# Revising an antibody Fv against phosphoribosylglycinamide formyltransferase

The starting design is an antibody Fv set against helices and loops of phosphoribosylglycinamide formyltransferase from Negativicutes.

Target sequence, possibly a single domain: MTGEELALEIRKLLLIEGNISETQAAKLIGMSQQNFSQKLKSGTLRYSEVNKLLNALGYEITWNKTKSPNND

Starting design: VH: QVQLQQSGAELVRPGASVTLSCKASGYPVAKLFVHWVKQTPVHGLEWIGTIRAYVDSLAYNQKFKGKAILTAGKSSSTAYMELRSLTSEDSAVYYCTGGIVQPAYWGQGTLVTVSA VL: DVVMTQTPLSLPVSLGDQASISCRSSQSAEDPDGVINLHWYLQKPGQSPNLLIYKVSNRASGVPDRFSGSGSGTDFTLKISRVEAEDLGVYFCSQLGEDSLTFGGGTKLEIK

Modelled complex:
Amino acid sequence: MTGEELALEIRKLLLIEGNISETQAAKLIGMSQQNFSQKLKSGTLRYSEVNKLLNALGYEITWNKTKSPNND
Amino acid sequence: QVQLQQSGAELVRPGASVTLSCKASGYPVAKLFVHWVKQTPVHGLEWIGTIRAYVDSLAYNQKFKGKAILTAGKSSSTAYMELRSLTSEDSAVYYCTGGIVQPAYWGQGTLVTVSA
Amino acid sequence: DVVMTQTPLSLPVSLGDQASISCRSSQSAEDPDGVINLHWYLQKPGQSPNLLIYKVSNRASGVPDRFSGSGSGTDFTLKISRVEAEDLGVYFCSQLGEDSLTFGGGTKLEIK
Repeated sequence: MTGEELALEIRKLLLIEGNISETQAAKLIGMSQQNFSQKLKSGTLRYSEVNKLLNALGYEITWNKTKSPNND
Repeated sequence: QVQLQQSGAELVRPGASVTLSCKASGYPVAKLFVHWVKQTPVHGLEWIGTIRAYVDSLAYNQKFKGKAILTAGKSSSTAYMELRSLTSEDSAVYYCTGGIVQPAYWGQGTLVTVSA
Repeated sequence: DVVMTQTPLSLPVSLGDQASISCRSSQSAEDPDGVINLHWYLQKPGQSPNLLIYKVSNRASGVPDRFSGSGSGTDFTLKISRVEAEDLGVYFCSQLGEDSLTFGGGTKLEIK
């Protein structure tokens, strides 16, 4: 997933969860609106920031193993 | 469903302190913006302050600084408001209200009566 | 400090009438993204306030479509197209700021 694809998914999520603005999303994770909006636009949000936002909205990030490199 | 359950009515003497509680069910209280609101016939609804433990956020109405102390634990289901140095002016119904964005969930209110 | 002024203070109506309640804010509720954090609540007798309208015009879950909100800048209106008995009570507008929450003085909707 690219930073641009992540930004789109985050914006979709904010819309679904009640049309949450980027200002309010920043507030949910204790970040300034300017910093959040810039990081979202540039695709530079840290994993910890994305995880904090998703957890504030009731979501969890998980890993799915699709193939094992030594599956003989 | 998020529900906010407040502690019961308080009858207290002037000069005392009281602690009111607001227990959240259906969502962690720390992740809500929890607002405390005073209601009287004279002043209507007055915001006291807001706490959100998830990001260590705490804000007070200047009018209530020194009067009210808001607390909530990051792993607790309950938010608290302590009212200090009570006078008859503090007799009111106190609400907790909260949400992820706008105040959408309201407790049932706690009546505080300050009487000599 | 934000001051919110509601008019009228009391609004006597007959059932089935249209009702209109005004809310004026001393400061804009608009955030940097252009979202206006202006909300409406109904407090029925003996109850806590309940959210009716959020962000100017969005009805909360379960709120009948006879309730509508509108406005911009600092001037906002709540309309009830056909008042029913369950609509009686005190209506409050509210402005959610960055580190503040403000309520209007209330408008009592009551039977003539």

All structures and binding effects here are computed from modelled interfaces, not measured. Numbering is sequential along each chain.

VH covers target Lys27 to Gly30 and reaches the backbone of target Lys52, Asn55 and Ala56. VL lies along target Gly18 to Thr23, where CDR-L1 makes hydrogen bonds around Ser21 and Thr23. Each round alters the incumbent, the best design so far.

## Round 1: VH Y54H, VH V55I and VL V35A

VH Tyr54 hydrogen-bonds to the target's Lys52 backbone and rests against Lys52 and Ala56. VH Val55 touches target Ile29 and Gly30, and VL Val35 touches target Ser21.

In the prediction, this variant seems to bind far less strongly than the incumbent. It has no reliable pose, so no single substitution can be blamed.

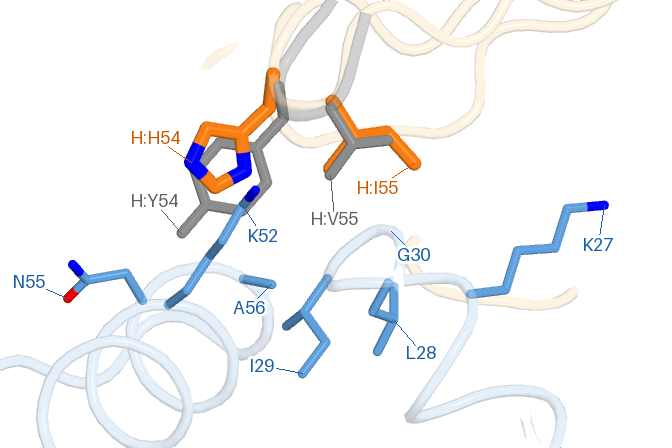
VH Y54H and V55I near target Ile29, Gly30 and Lys52, with old side chains gray, new ones orange and target residues blue. The close-ups each come from a single predicted structure, whose polar contacts are dashed; the discussion ignores those that don't recur across predictions.

## Round 2: VL L38V

VL Leu38, in CDR-L1, has no stable contact with the target.

Variant L38V behaves in the model as a binder roughly equivalent to the incumbent, which stays. Valine makes no stable contact either, which probably explains the indifference.

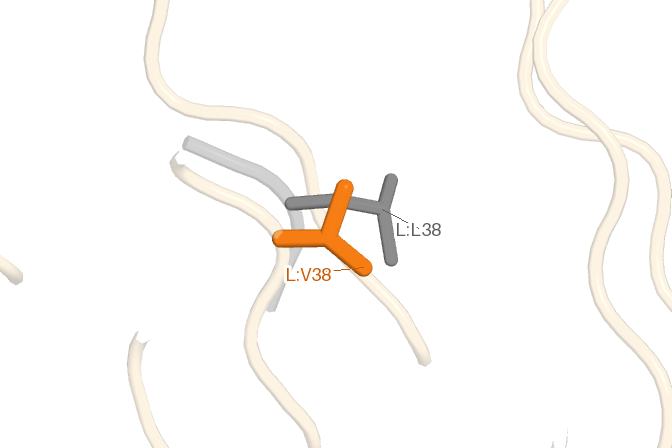
VL L38V, with no target residue near enough to draw.

## Round 3: VH Y54Q

Glutamine replaces the CDR-H2 tyrosine that lies against target Lys52 and Ala56.

With Y54Q in place, the target is predicted to be engaged far worse than by the incumbent. No dependable pose emerges. Glutamine can still donate a hydrogen bond, so the ring's rigidity and broad surface probably matter.

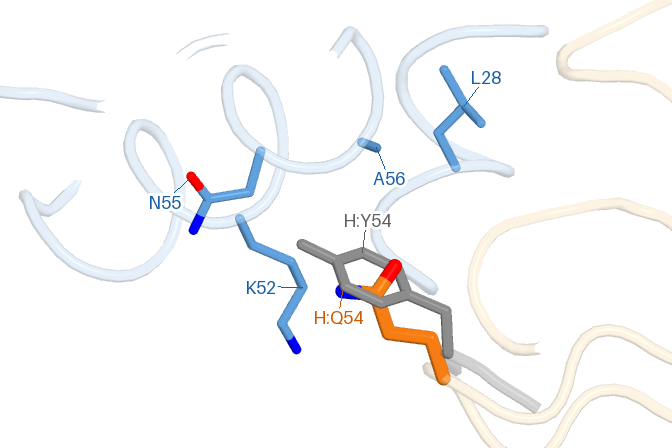
VH Y54Q beside target Lys52, Asn55 and Ala56.

## Round 4: VH R52Y and VH V55T

In CDR-H2, Arg52 touches target Leu28 and hydrogen-bonds to its backbone, while Val55 meets target Ile29 and Gly30.

The sequence containing R52Y and V55T is predicted to bind more tightly and becomes the incumbent. Both new residues keep the old contacts, and VL Asp33 gains a hydrogen bond to target Gln33. Removing a positive charge near target Lys52 may help, as may a hydroxyl beside the target backbone, but the effects cannot be separated.

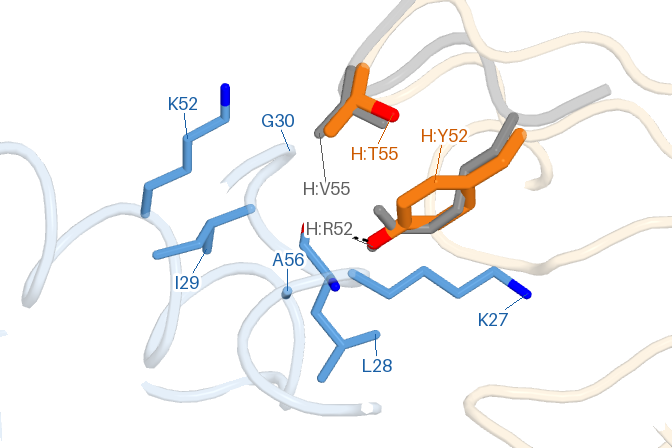
VH R52Y and V55T around target Leu28, Ile29 and Gly30.

## Round 5: VH F33Y, VH Y54F and VL D31E

VH Phe33 sits against target Lys27 and Leu28, and VH Tyr54 bonds to the target's Lys52 backbone. VL Asp31 hydrogen-bonds to target Ser21 and touches Thr23.

This variant's predicted binding falls far short of the incumbent's. VH Tyr33 loses target Lys27, and VH Phe54 still packs but lacks the hydroxyl for its hydrogen bond. VH Tyr52 also loses its backbone bond. VL Glu31 keeps the old contacts, so suspicion falls on the VH substitutions.

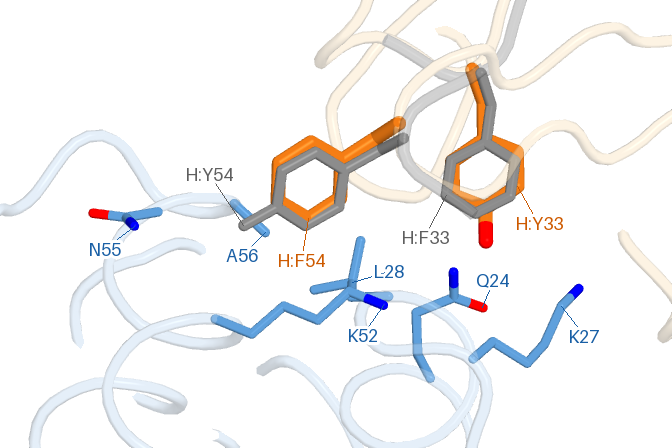
VH F33Y and Y54F near target Lys27, Leu28 and Lys52.

## Round 6: VH Y52T and VL D33E

VH Tyr52 holds target Leu28. VL Asp33 lies against target Ser21 and the like-charged Glu22, and hydrogen-bonds to Thr23 and Gln33.

It seems from the model that this variant binds far less strongly than the incumbent. Its placement is uncertain. Threonine may be too short to cover Leu28, or glutamate too long for aspartate's hydrogen bonds.

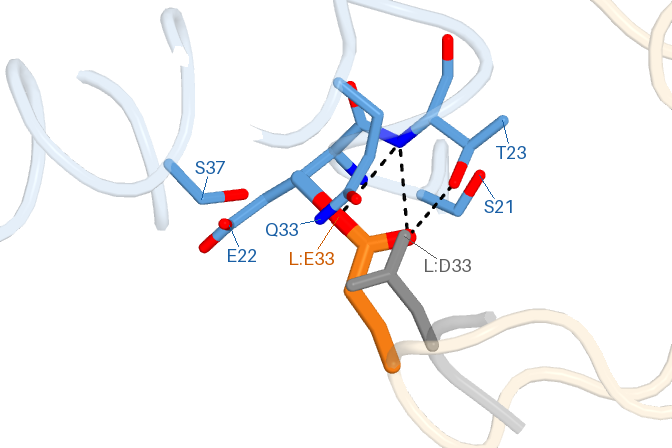
VL D33E beside target Glu22, Thr23 and Gln33.

## Round 7: VH Y27L

VH Tyr27, in CDR-H1, hydrogen-bonds to the backbone of target Ala56 and Gly58.

Variant Y27L is predicted to behave about like the incumbent and is not kept. Leucine forms no lasting contact, suggesting that the tyrosine's bonds add little.

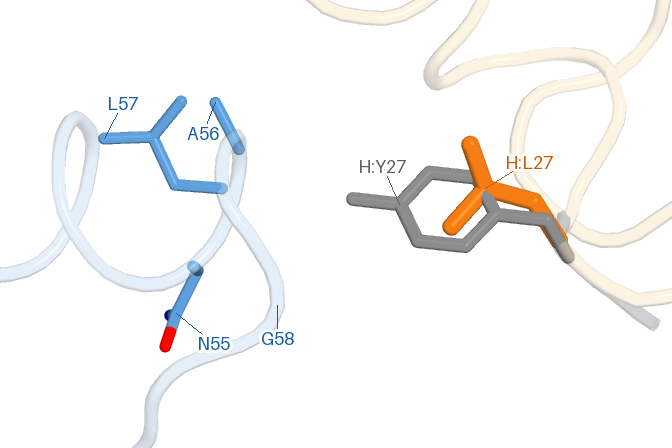
VH Y27L near target Ala56 and Gly58.

## Round 8: VL P32D and VL V35D

In CDR-L1, Pro32 touches target Thr23 and Val35 touches target Ser21.

With both aspartates in place, the modelled engagement is worse than the incumbent's. VL Asp32 meets target Gln33 instead, VL Asp35 stays on Ser21, and VL Lys55 loses its bond to the target's Gly18 backbone. Extra negative charge near target Glu22, or a looser loop without proline, could be responsible.

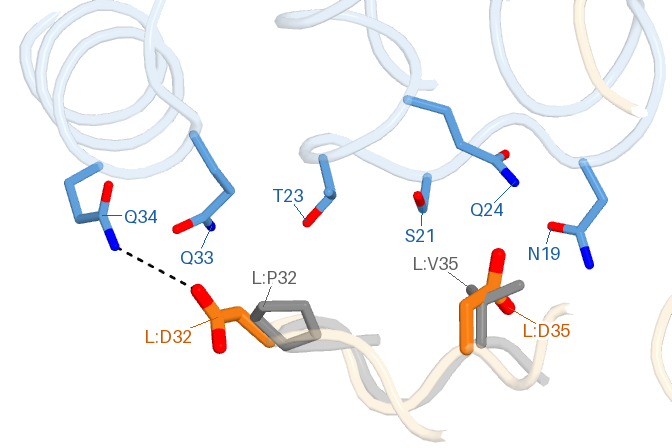
VL P32D and V35D near target Ser21, Thr23 and Gln33.

## Round 9: VH Y27L, VH K31F and VH F33D

In CDR-H1, Tyr27 bonds to the target backbone at Ala56 and Gly58, Lys31 does so at Asn55, and Phe33 covers target Lys27 and Leu28.

This sequence is predicted to bind far more loosely than the incumbent, with no trustworthy pose. Y27L alone is tolerated, which points to the others. Placing a carboxylate against a leucine is plausibly costly.

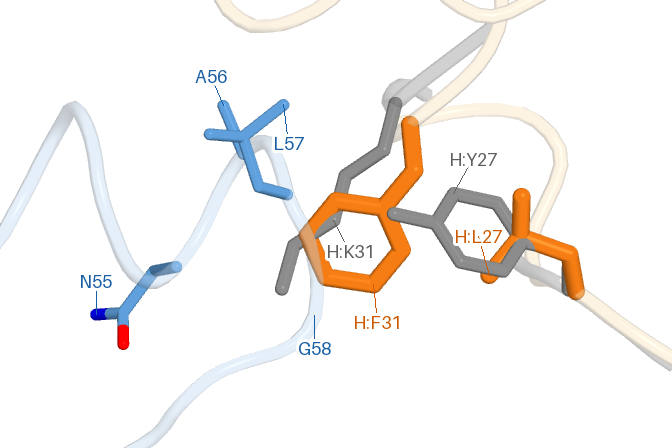
VH Y27L and K31F, laid onto the earlier design's pose, near target Asn55 and Ala56.

## Round 10: VH F33L and VL D31W

These substitutions replace the VH ring on target Lys27 and Leu28 and the VL carboxylate bonded to target Ser21.

The variant's computed binding greatly underperforms the incumbent's. Without a settled pose, contacts cannot explain why. Leucine offers less flat surface, and tryptophan may crowd a small polar site.

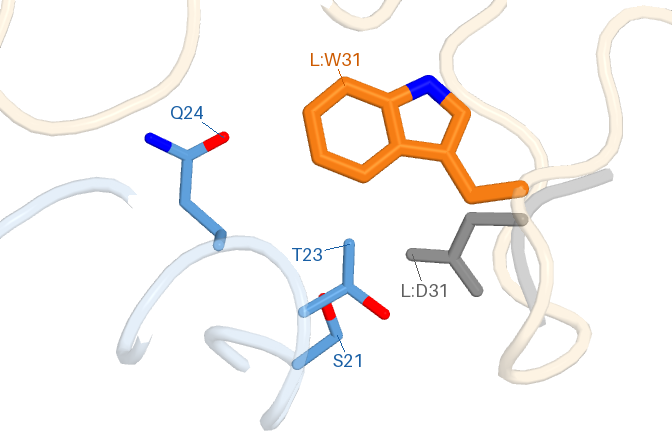
VL D31W beside target Ser21, Thr23 and Gln24.

## Round 11: VH V29L, VH T55S and VH V101D

VH Val29 has no stable target contact. VH Thr55 touches target Ile29 and Gly30, and VH Val101, in CDR-H3, touches target Ile20 and Gln24.

The prediction suggests that this variant binds more strongly than the incumbent, so all three substitutions carry forward. VH Ser55 hydrogen-bonds to target Lys52 and the Leu28 backbone, VH Asp101 keeps only Gln24, and VH Leu29 stays out of contact. Among other shifts, VH Ile100 trades packing against target Leu28 for a backbone bond to Gln24, and VH Tyr52 loses its hydrogen bond. The smaller serine may position its hydroxyl better, though its share is not isolated.

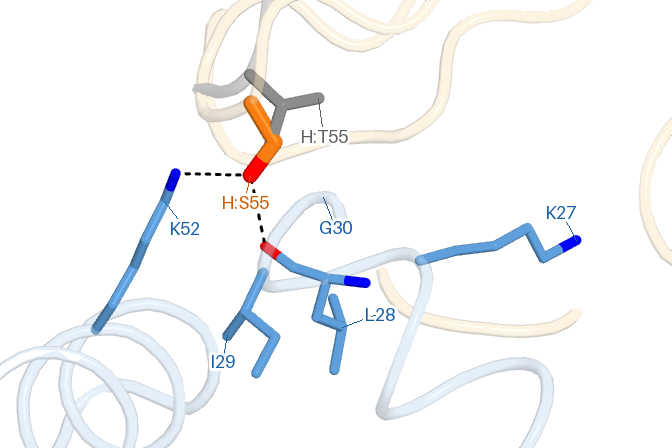
VH T55S near target Leu28, Ile29 and Lys52.

## Round 12: VH S55E

Glutamate replaces the CDR-H2 serine bonded to target Lys52 and the Leu28 backbone.

Variant S55E behaves in the model as a severely compromised binder relative to the incumbent. No credible pose results. Despite the nearby lysine, glutamate is probably too large, and it cannot donate a hydrogen bond to a backbone carbonyl.

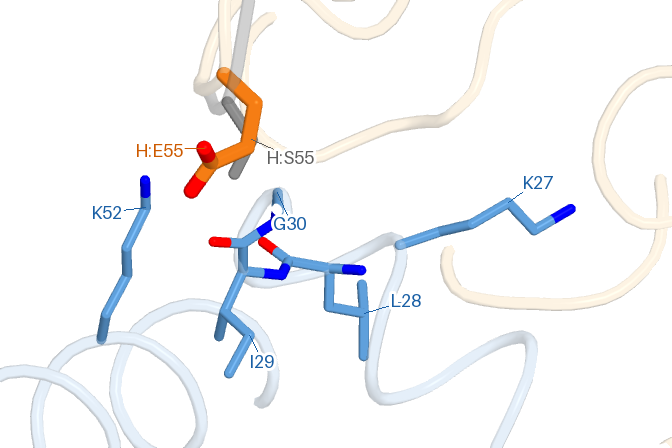
VH S55E, laid onto the earlier design's pose, near target Leu28 and Lys52.

## Round 13: VH A30S, VH Y52K and VH S55V

VH Ala30 makes no lasting contact, VH Tyr52 leans on target Leu28, and VH Ser55 bonds to target Leu28 and Lys52.

With these in place, predicted engagement is far worse than the incumbent's, and the pose is unresolved. Losing the ring and the serine hydroxyl may both hurt, although the starting design accommodates valine at VH 55.

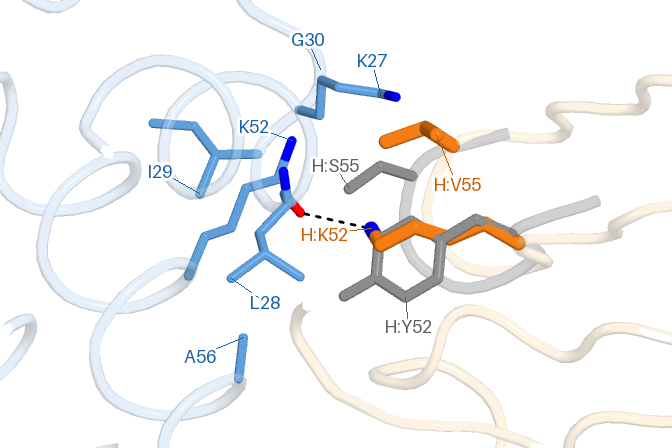
VH Y52K and S55V around target Leu28, Ile29 and Lys52.

## Round 14: VL D31E

In the incumbent, VL Asp31 touches target Ser21 and hydrogen-bonds to Thr23.

The sequence containing D31E is expected to bind more tightly and becomes the incumbent. Glutamate hydrogen-bonds to both Ser21 and Thr23, probably thanks to its longer reach. Contact with target Gln24 passes from VH to VL Leu96. The result supports blaming the VH substitutions in round 5, though the background differs.

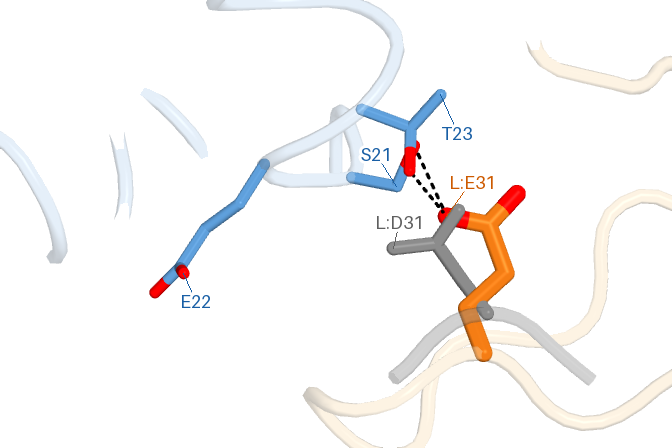
VL D31E beside target Ser21, Glu22 and Thr23.

## Round 15: VL Y54K

VL Tyr54, a framework residue, only grazes target Gly18.

The Y54K variant's predicted binding parallels that of the incumbent, which stays. Lysine makes no stable contact, so this position appears peripheral.

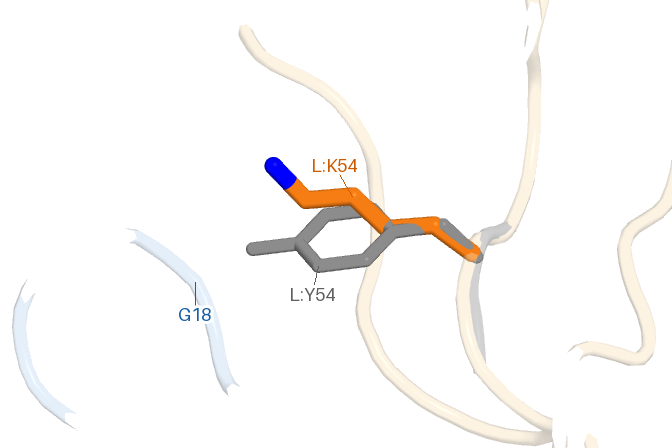
VL Y54K near target Gly18.

## Round 16: VH S57D

VH Ser57, in CDR-H2, has no consistent contact with the target.

In the model, the S57D variant seems to bind far less strongly than the incumbent. Aspartate forms a salt bridge with target Lys27, but VH Ser55 switches its bond from the target's Leu28 backbone to that of Lys27. VL Asn37 loses its bond to target Ser21, and VL Leu96 cedes Gln24 to VH. The new ion pair may pull the Fv out of a better position.

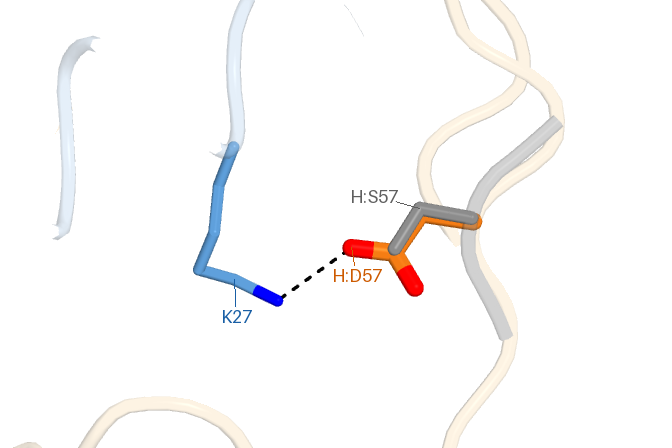
VH S57D beside target Lys27.

## The resulting design

The best design comes from round 14 and carries VH V29L, R52Y, V55S and V101D with VL D31E. It is predicted to bind far better than the start, and its interface is modelled with confidence.

Final sequence: VH: QVQLQQSGAELVRPGASVTLSCKASGYPLAKLFVHWVKQTPVHGLEWIGTIYAYSDSLAYNQKFKGKAILTAGKSSSTAYMELRSLTSEDSAVYYCTGGIDQPAYWGQGTLVTVSA VL: DVVMTQTPLSLPVSLGDQASISCRSSQSAEEPDGVINLHWYLQKPGQSPNLLIYKVSNRASGVPDRFSGSGSGTDFTLKISRVEAEDLGVYFCSQLGEDSLTFGGGTKLEIK

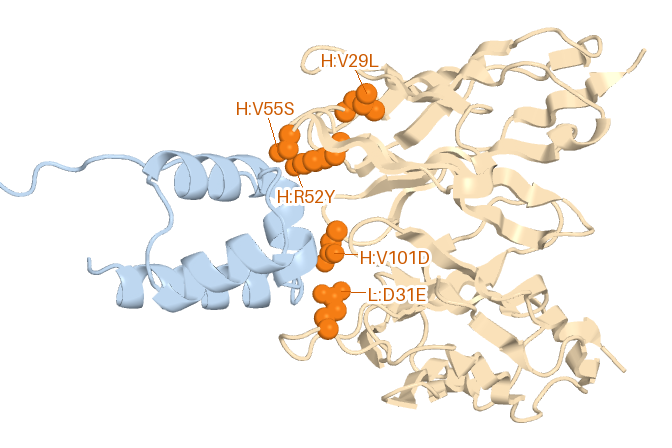
The whole final complex, with the target pale blue, the binder pale orange and side chains that differ from the start as orange spheres.

## What this target wants

On VH, the predictions favor aromatic rings against the target's helices: Phe33 and Tyr52 on target Leu28, and Tyr54 on target Lys52 and Ala56, with its hydroxyl reaching the backbone. Of these, only Tyr54 is tested alone. Beside them, a small hydrogen-bond donor such as serine appears to suit VH 55.

On VL, they favor polar partners for target Ser21 and Thr23, most clearly Glu31, with Asp33 and Asn37 alongside. VH 27, VL 38 and VL 54 tolerate the substitutions tried.

The predictions argue against glutamine at VH 54, glutamate at VH 55 and paired aspartates at VL 32 and 35. They also disfavor aspartate at VH 57, where a new salt bridge accompanies a much poorer interface overall.